Client: What surface does this antibody Fv cover on its target, a DUF559 domain-containing protein from Piscirickettsia?

Consultant: A loop near the N-terminus, neighboring helices and the C-terminal tail, with hydrophobic side chains among charged ones. All structures and outcomes here come from computational predictions of the interface rather than measurements.

Client: The target is: MPSRVSAGERAFKLHCRLEKITLPEQEYRFHKTRKWRFDFAWPDLKIAVEVEGGAYSQGRHTRGKGFEADCEKYNTATESGWRVFRYSTQQVSQYIAIRQLKRVLEKYHVDD

The starting binder is: VH: EVQLVESGGGLVQPGGSLRLSCAASGFNIRYRAMHWVRQAPGKGLEWVAAIDVLEDEIYYADSVKGRFTISADTSKNTAYLQMNSLRAEDTAVYYCSREHIFGALAVWGQGTLVTVSS VL: DIQMTQSPSSLSASVGDRVTITCRASQDISYALAWYQQKPGKAPKLLIYSADKLQSGVPSRFSGSRSGTDFTLTISSLQPEDFATYYCQQYDDYPWTFGQGTKVEIK

In silico complex, binder last:
Amino acid sequence: MPSRVSAGERAFKLHCRLEKITLPEQEYRFHKTRKWRFDFAWPDLKIAVEVEGGAYSQGRHTRGKGFEADCEKYNTATESGWRVFRYSTQQVSQYIAIRQLKRVLEKYHVDD
Amino acid sequence: EVQLVESGGGLVQPGGSLRLSCAASGFNIRYRAMHWVRQAPGKGLEWVAAIDVLEDEIYYADSVKGRFTISADTSKNTAYLQMNSLRAEDTAVYYCSREHIFGALAVWGQGTLVTVSS
Amino acid sequence: DIQMTQSPSSLSASVGDRVTITCRASQDISYALAWYQQKPGKAPKLLIYSADKLQSGVPSRFSGSRSGTDFTLTISSLQPEDFATYYCQQYDDYPWTFGQGTKVEIK
């Protein structure tokens, strides 16, 4: 059966394994009534990661109702105390995402 | 604050059974792998078992495979170690521990003593 | 299974001494190596993770290093509270394994 998880998302999970980072929850629902999801989350730390395709195109995320829906989602996440990191698939494949997340996790893991 | 509290240790005869509990607070055991590590009196540390609830993965040391079962009940935020067919060499303080975000074992309970003696 | 060979088994030192404890892995474990301190009657305490990263709240006199499969814990200036037993532990692959321990005693 084909995976529903994108190649960028599979690469991010692999990078967590290679760097010996506790694997995050996938497709995490952070709101009790809205169907919003993060691609990855460490809920105990309130750190989330989104891997997005089409970073160099003028897609729906930059126009119209798609953009406003994204604003609402991420503003609500911020209000709830989440730190949300967004990366293109290229940034994930280039190890940029995991290198930054290592620094972030080193900074914000209390009581570890 | 993050805490782990072991319980269920005691005196048991060879061939007997005990179930150890590790009650966790301050974090959700679904999101961090949980481990049991033991230490015989006057001896070093020995890793025993691990459970990763999120990835549905369980691992054992060869010395306990087939006799011990690690499990977790996320609704009670508690990990367990069911110990069957106990032997004298299983006599130890049993610690539960939670993984650090970068691996290793950062959070430890106080330990519970298991004595296997006739 | 990955064997961790720790040396020495014990050592005697004075306050202020530089103490070095070594640990060798039987195969490559990358940086997946931790150091623990344990005092009698207490649970182990994580000092170093990822071979050379200092755990939060651990004094900076503790440091770790890696050269291939050889790992070193260094205490730059031994303090009275550092008399304890120290363990290395690999977490690269299951089963996870500890070194046999090094007891650091007052001279």

Numbering is sequential along each chain. HC and LC mark the binder's heavy and light chains; unmarked residues are the target's. If HC Phe102Tyr were the only difference from the start, would binding remain the same?

Consultant: No, it is predicted to fall sharply. In CDR-H3, HC Phe102 rests against Ile21, Lys102, Leu105 and Glu106, whereas the variant has no reliable placement. The added hydroxyl may be too polar or bulky for this site.

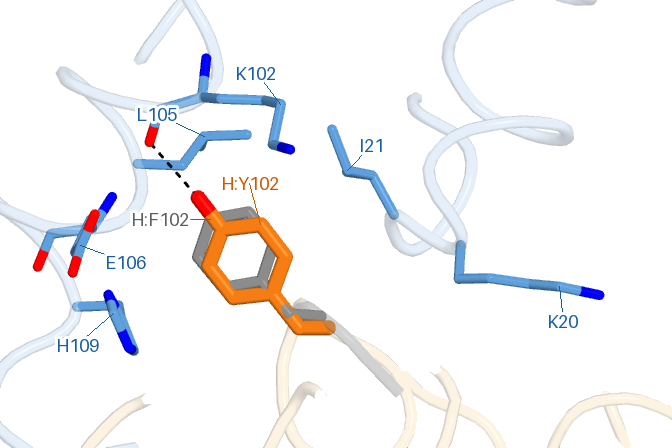
HC Phe102Tyr near Ile21 and Leu105, with the old side chain gray, the new one orange and target residues blue. The close-ups each come from a single predicted structure, whose polar contacts are dashed; only those that persist from model to model count as bonds in the text.

Client: If we introduced HC Tyr31Phe/Phe102Tyr, should we expect improvement?

Consultant: No, expect a steep decline. HC Tyr31, in CDR-H1, normally lies against Glu25, Pro43 and Asp44, but this variant's position is uncertain. HC Phe102Tyr does comparable damage alone, so we learn little about HC Tyr31Phe.

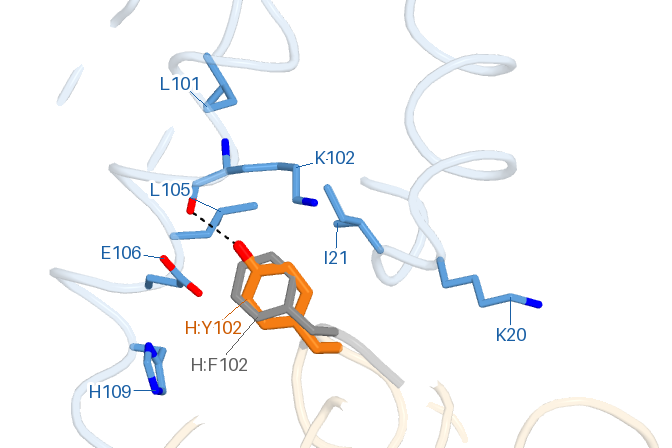
HC Phe102Tyr beside Ile21, Leu101 and Leu105.

Client: With HC Ile101Asn/Gly103Gln, is binding tightened or loosened?

Consultant: Greatly loosened, by the look of the prediction, with no dependable binding arrangement. HC Ile101 nestles among Thr22, Trp42, Leu45, Leu105 and His109, and its backbone hydrogen-bonds to Thr22 and Asp112. HC Gly103 only grazes Lys20. Asparagine plausibly suits that greasy pocket poorly, though the pair doesn't isolate it.

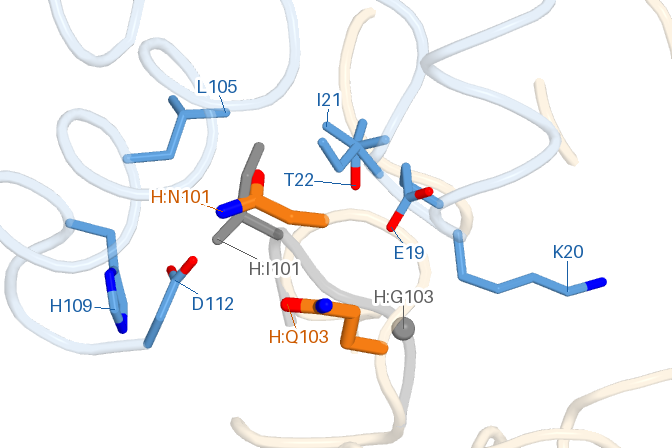
HC Ile101Asn/Gly103Gln overlaid on the earlier pose, near Lys20, Thr22 and Leu105.

Client: Is HC Arg32Asn with LC Asp92Trp a neutral change?

Consultant: No, it's predicted to be highly detrimental. HC Arg32 forms a salt bridge with Asp112, and LC Asp92, in CDR-L3, forms one with Lys20. Both replacements are uncharged, which may explain why no convincing complex emerges.

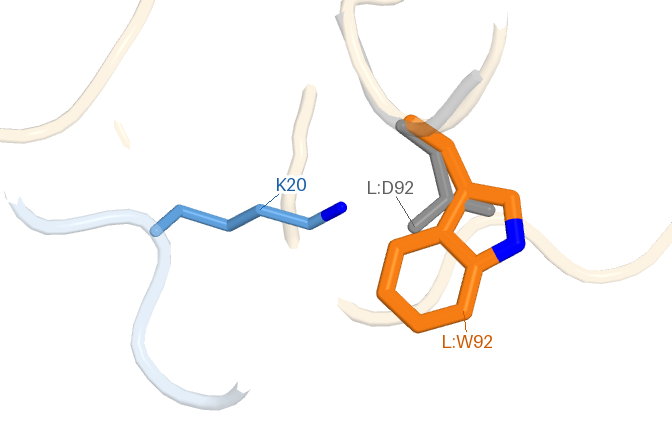
LC Asp92Trp overlaid on the earlier pose, beside Lys20.

Client: Any binding benefit from HC Arg30His/Glu55Pro?

Consultant: None. It's a major predicted liability, leaving the binder's orientation unresolved. The pair gives up HC Arg30's salt bridge to Glu25 and HC Glu55's to Lys13 and Arg17. Proline could also distort CDR-H2.

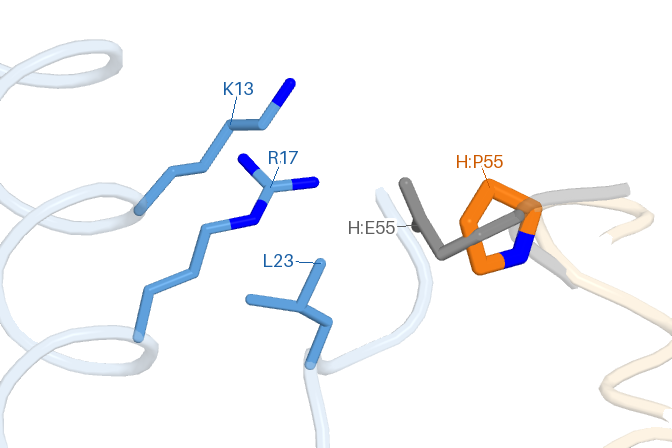
HC Glu55Pro near Lys13, Arg17 and Leu23.

Client: Can you tell me whether HC Asp52Asn/His100Asn damages the interface?

Consultant: It doesn't; predicted binding benefits, and this variant becomes the current lead. HC position 52 makes no lasting contact either way. HC His100 hydrogen-bonds to Thr22 and His109, while asparagine only brushes them.

Elsewhere, HC Arg32 gains a salt bridge to Asp44, LC Tyr49 meets His109 and LC Ser56 meets Val110, although HC Glu55 loses its bridge to Lys13. The gain may come from this resettling, and neither mutation can take sole credit.

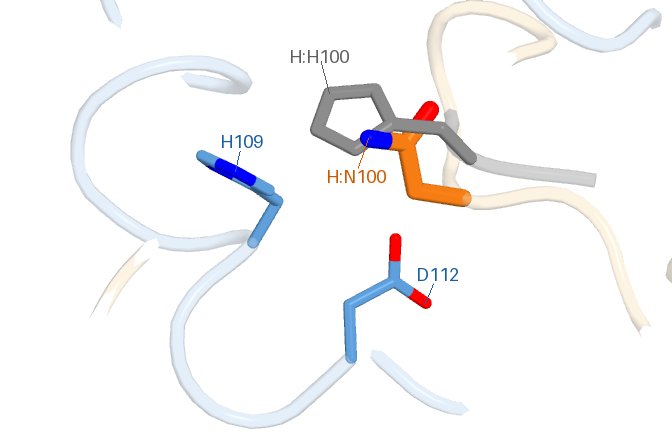
HC His100Asn beside His109 and Asp112.

Client: If HC Arg32Gly/Phe102Asn were the only difference from the current lead, would binding stay the same?

Consultant: No, it is predicted to drop steeply, with no trustworthy pose. Glycine cannot make HC Arg32's bridges to Asp44 and Asp112, and small, polar asparagine is probably a poor substitute for the ring against Ile21 and Leu105.

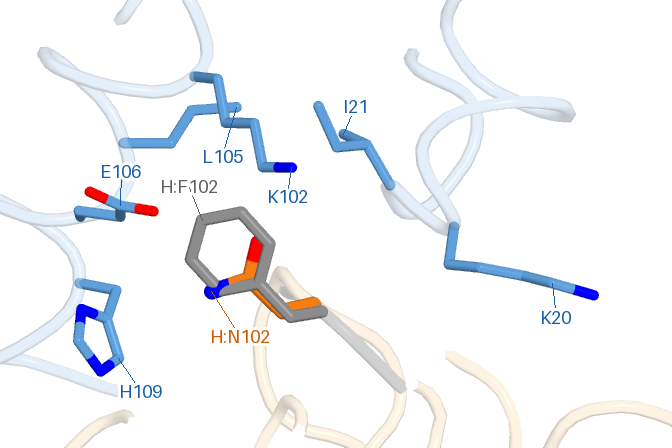
HC Phe102Asn overlaid on the earlier pose, near Ile21, Leu105 and Glu106.

Client: Should we expect improvement from HC Asn100Asp with LC Tyr49Lys?

Consultant: No, expect a decline. HC Asp100 gains a backbone hydrogen bond to Thr22. In the framework, LC Lys49 keeps the hydrogen bond to His109 but loses tyrosine's packing against it. That loss, or a new negative charge near Asp112, could be responsible.

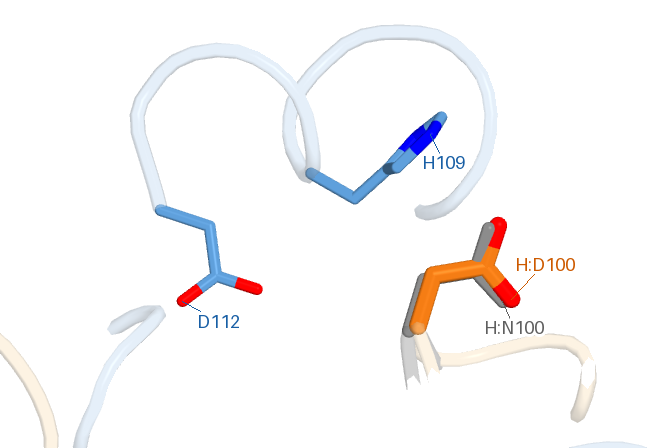
HC Asn100Asp near His109 and Asp112.

Client: Does HC Arg32Tyr/Phe102Gln tighten or loosen binding?

Consultant: It loosens it greatly in the prediction, and the complex cannot be placed with confidence. Tyrosine lacks the charge to pair with Asp44 and Asp112, while glutamine offers Ile21 and Leu105 a polar amide instead of a ring. Either could matter.

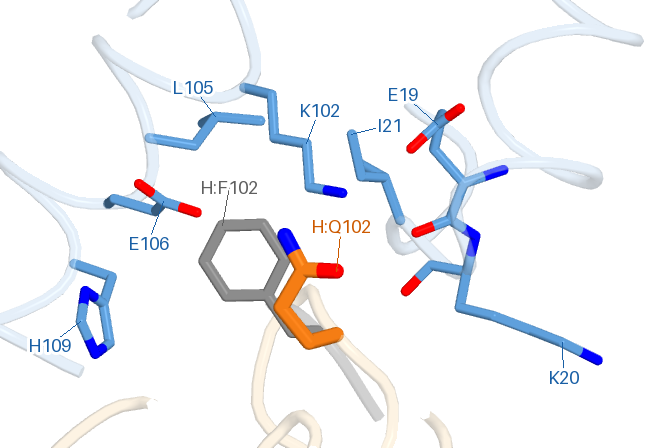
HC Phe102Gln overlaid on the earlier pose, near Ile21, Leu105 and Glu106.

Client: Is HC Arg30Asn with LC Gln55Ser neutral for binding?

Consultant: No, it's predicted to be detrimental. HC Arg30's salt bridge with Glu25 becomes a hydrogen bond, while LC position 55 trades a faint touch on His109 for one on Asp112. HC Tyr31 picks up Asp44, but the lost charge pair plausibly outweighs that.

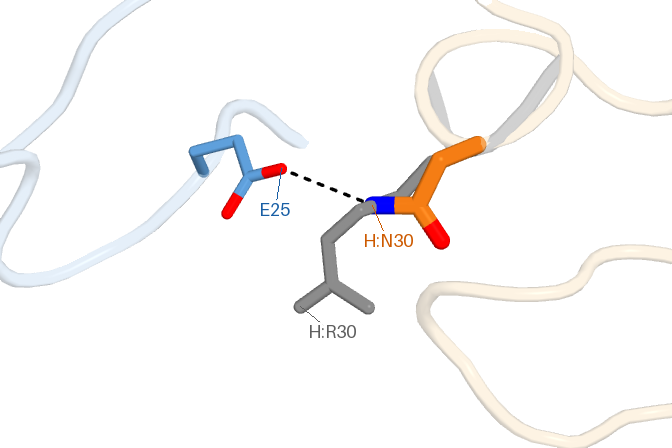
HC Arg30Asn beside Glu25.

Client: Any benefit from HC Tyr31Glu?

Consultant: None. It's a predicted liability. In the current lead, the tyrosine leans on Glu25 and Pro43. Glutamate still reaches Pro43 but brings negative charge close to Glu25 and Asp44, probably adding repulsion to the loss of the ring.

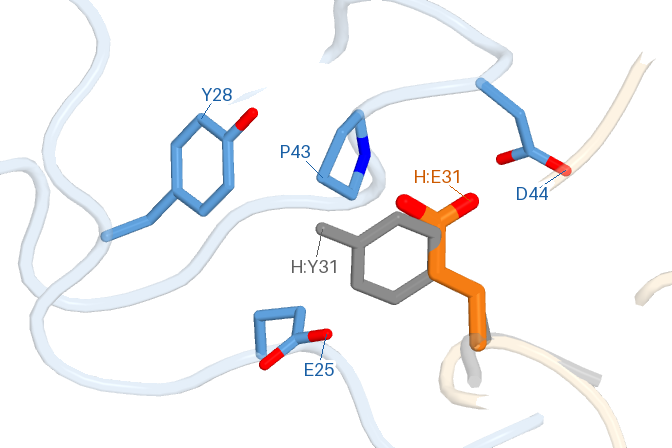
HC Tyr31Glu among Glu25, Pro43 and Asp44.

Client: Can you tell me whether HC Tyr31Leu damages the interface?

Consultant: Yes, predicted binding suffers. Leucine keeps the contacts with Glu25 and Pro43 and adds Asp44, so contacts alone don't explain the decline. Perhaps tyrosine's flat ring fits this surface better.

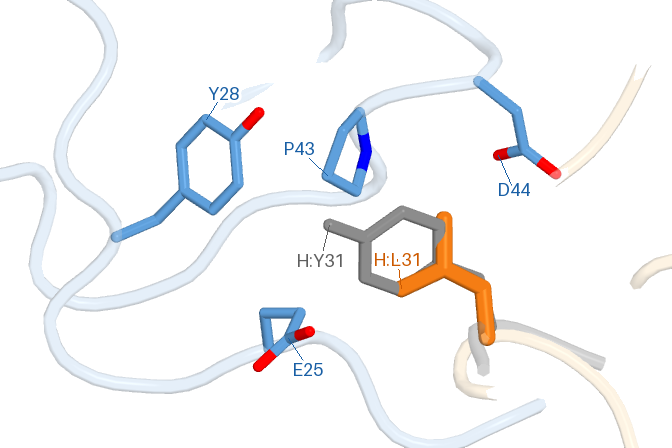
HC Tyr31Leu among Glu25, Pro43 and Asp44.

Client: With only HC Ile101Asn/Phe102Trp changed, would binding remain the same?

Consultant: No, it is predicted to decrease drastically, with no credible placement. Asparagine replaces the hydrocarbon that meets Trp42, Leu45 and Leu105, and tryptophan may be too large for the site by Ile21. Their effects can't be separated.

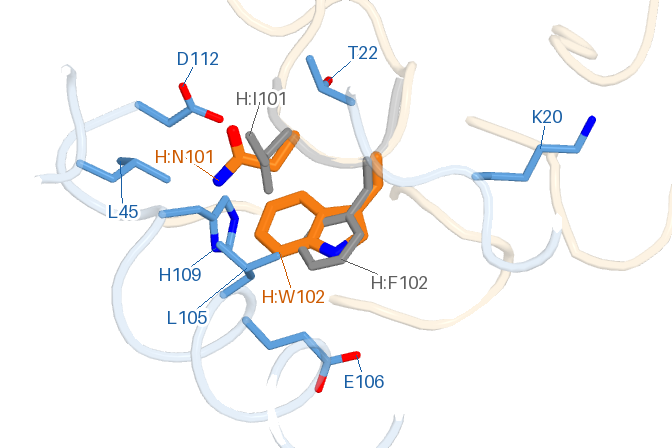
HC Ile101Asn/Phe102Trp overlaid on the earlier pose, near Thr22, Leu45 and Leu105.

Client: If we introduced HC Gly103Gln, should we expect the binder to improve?

Consultant: Yes, improvement is expected, and this becomes the current lead. Where glycine hardly reaches Lys20, glutamine lies against it, probably filling unused space. That also points to HC Ile101Asn as the trouble in their earlier pairing, although the background differs.

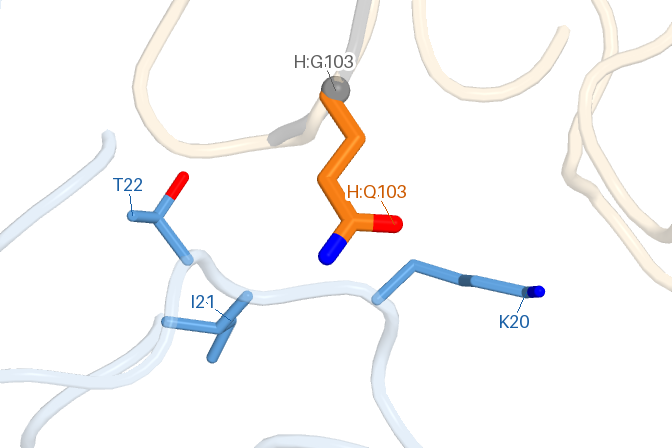
HC Gly103Gln beside Lys20, Ile21 and Thr22.

Client: With HC Arg32Phe/Val107Asp, is binding tightened or loosened?

Consultant: Much loosened, by the look of the model. Phenylalanine touches Asp44, but the salt bridges to Asp44 and Asp112 vanish. HC position 107 loses its marginal contact with Asp112, and HC Ile101 its backbone hydrogen bond there. New contacts from HC Asn28 to Asp44 and HC Asn100 to His109 don't compensate. These aspartates seem to want a positive partner.

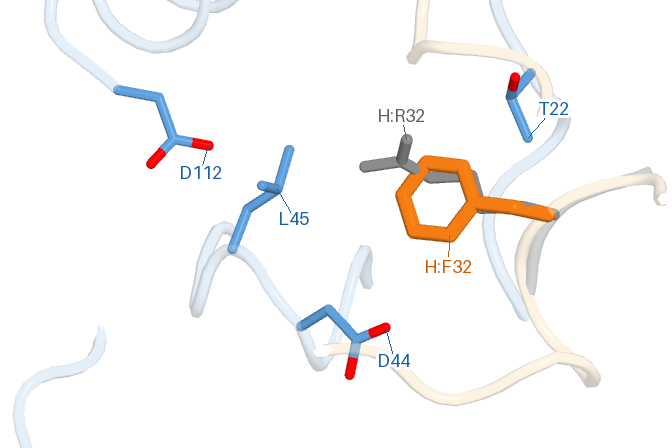
HC Arg32Phe near Asp44, Leu45 and Asp112.

Client: Is HC Glu55Tyr/Gln103Leu a neutral change?

Consultant: No, it's predicted to be beneficial, and becomes the current lead. HC Tyr55 gives up the salt bridge to Arg17 but keeps Leu23, lies along Lys13 and hydrogen-bonds to Pro24's backbone. HC Leu103 extends its contact from Lys20 to Ile21 and Thr22. HC Tyr31 slips off Glu25, yet broader nonpolar packing plausibly outweighs the losses. Either mutation, or both, may contribute.

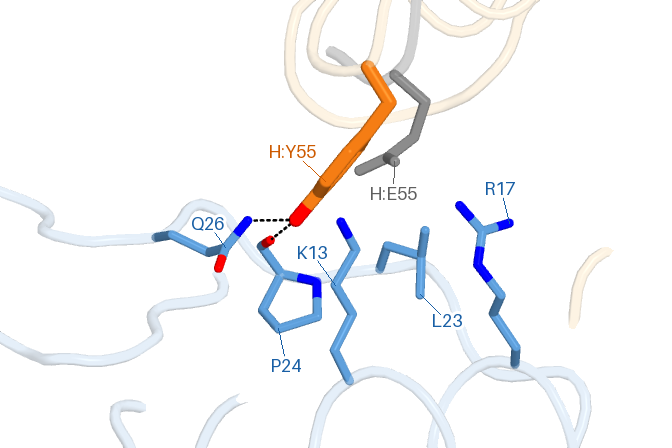
HC Glu55Tyr near Lys13, Arg17, Leu23 and Pro24.

Client: Any binding benefit from HC Arg98Gly/Leu103Gln?

Consultant: None. It's a predicted liability, so the current lead stays. Glycine removes HC Arg98's salt bridge to Asp112, and glutamine retains Lys20 and Ile21 but loses Thr22. Both losses could count.

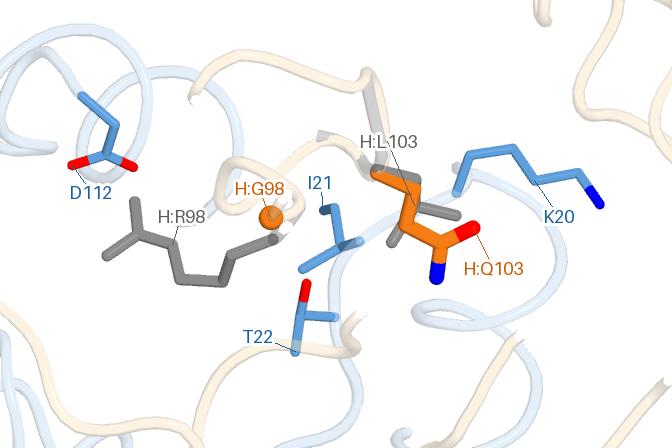
HC Arg98Gly/Leu103Gln near Lys20, Ile21, Thr22 and Asp112.

Client: Which design comes out best overall?

Consultant: The one carrying HC Asp52Asn/Glu55Tyr/His100Asn/Gly103Leu. It has a confidently modelled interface and is predicted to bind far better than the start.

Its sequence is: VH: EVQLVESGGGLVQPGGSLRLSCAASGFNIRYRAMHWVRQAPGKGLEWVAAINVLYDEIYYADSVKGRFTISADTSKNTAYLQMNSLRAEDTAVYYCSRENIFLALAVWGQGTLVTVSS VL: DIQMTQSPSSLSASVGDRVTITCRASQDISYALAWYQQKPGKAPKLLIYSADKLQSGVPSRFSGSRSGTDFTLTISSLQPEDFATYYCQQYDDYPWTFGQGTKVEIK

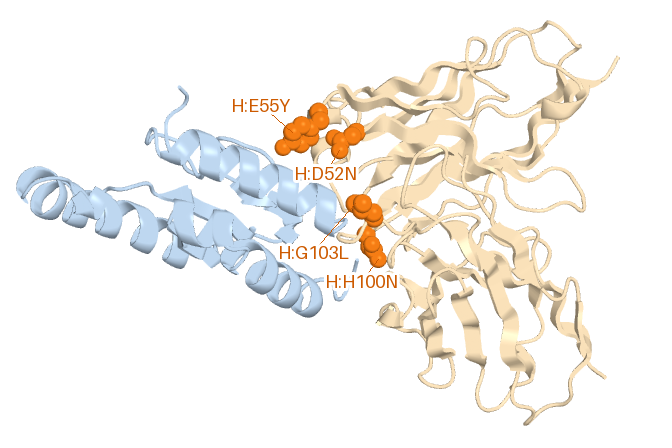
The final complex, target pale blue and binder pale orange, with side chains that differ from the start as orange spheres.

Client: So what does this target want from a binder?

Consultant: The predictions favor a hydrophobic CDR-H3 surrounded by matched charges. HC Ile101 fills the pocket by Trp42, Leu45 and Leu105 while pairing its backbone with Thr22, and HC Phe102 covers Ile21 and Leu105. HC position 103 prefers a side chain that reaches Lys20, with leucine in the best design.

Around that core, they favor arginines at HC 30, 32 and 98 facing Glu25, Asp44 and Asp112, and acidic HC Glu57 and LC Asp92 facing Arg17 and Lys20. Tyrosine suits HC 31, and the best design also has it at HC 55 and LC 49, with asparagines at HC 52 and 100, though those are never tested singly.

They argue against polar side chains at HC 101 or 102, even one extra hydroxyl on the phenylalanine, against negative charge beside Glu25 and Asp44, and against giving up the arginine salt bridges.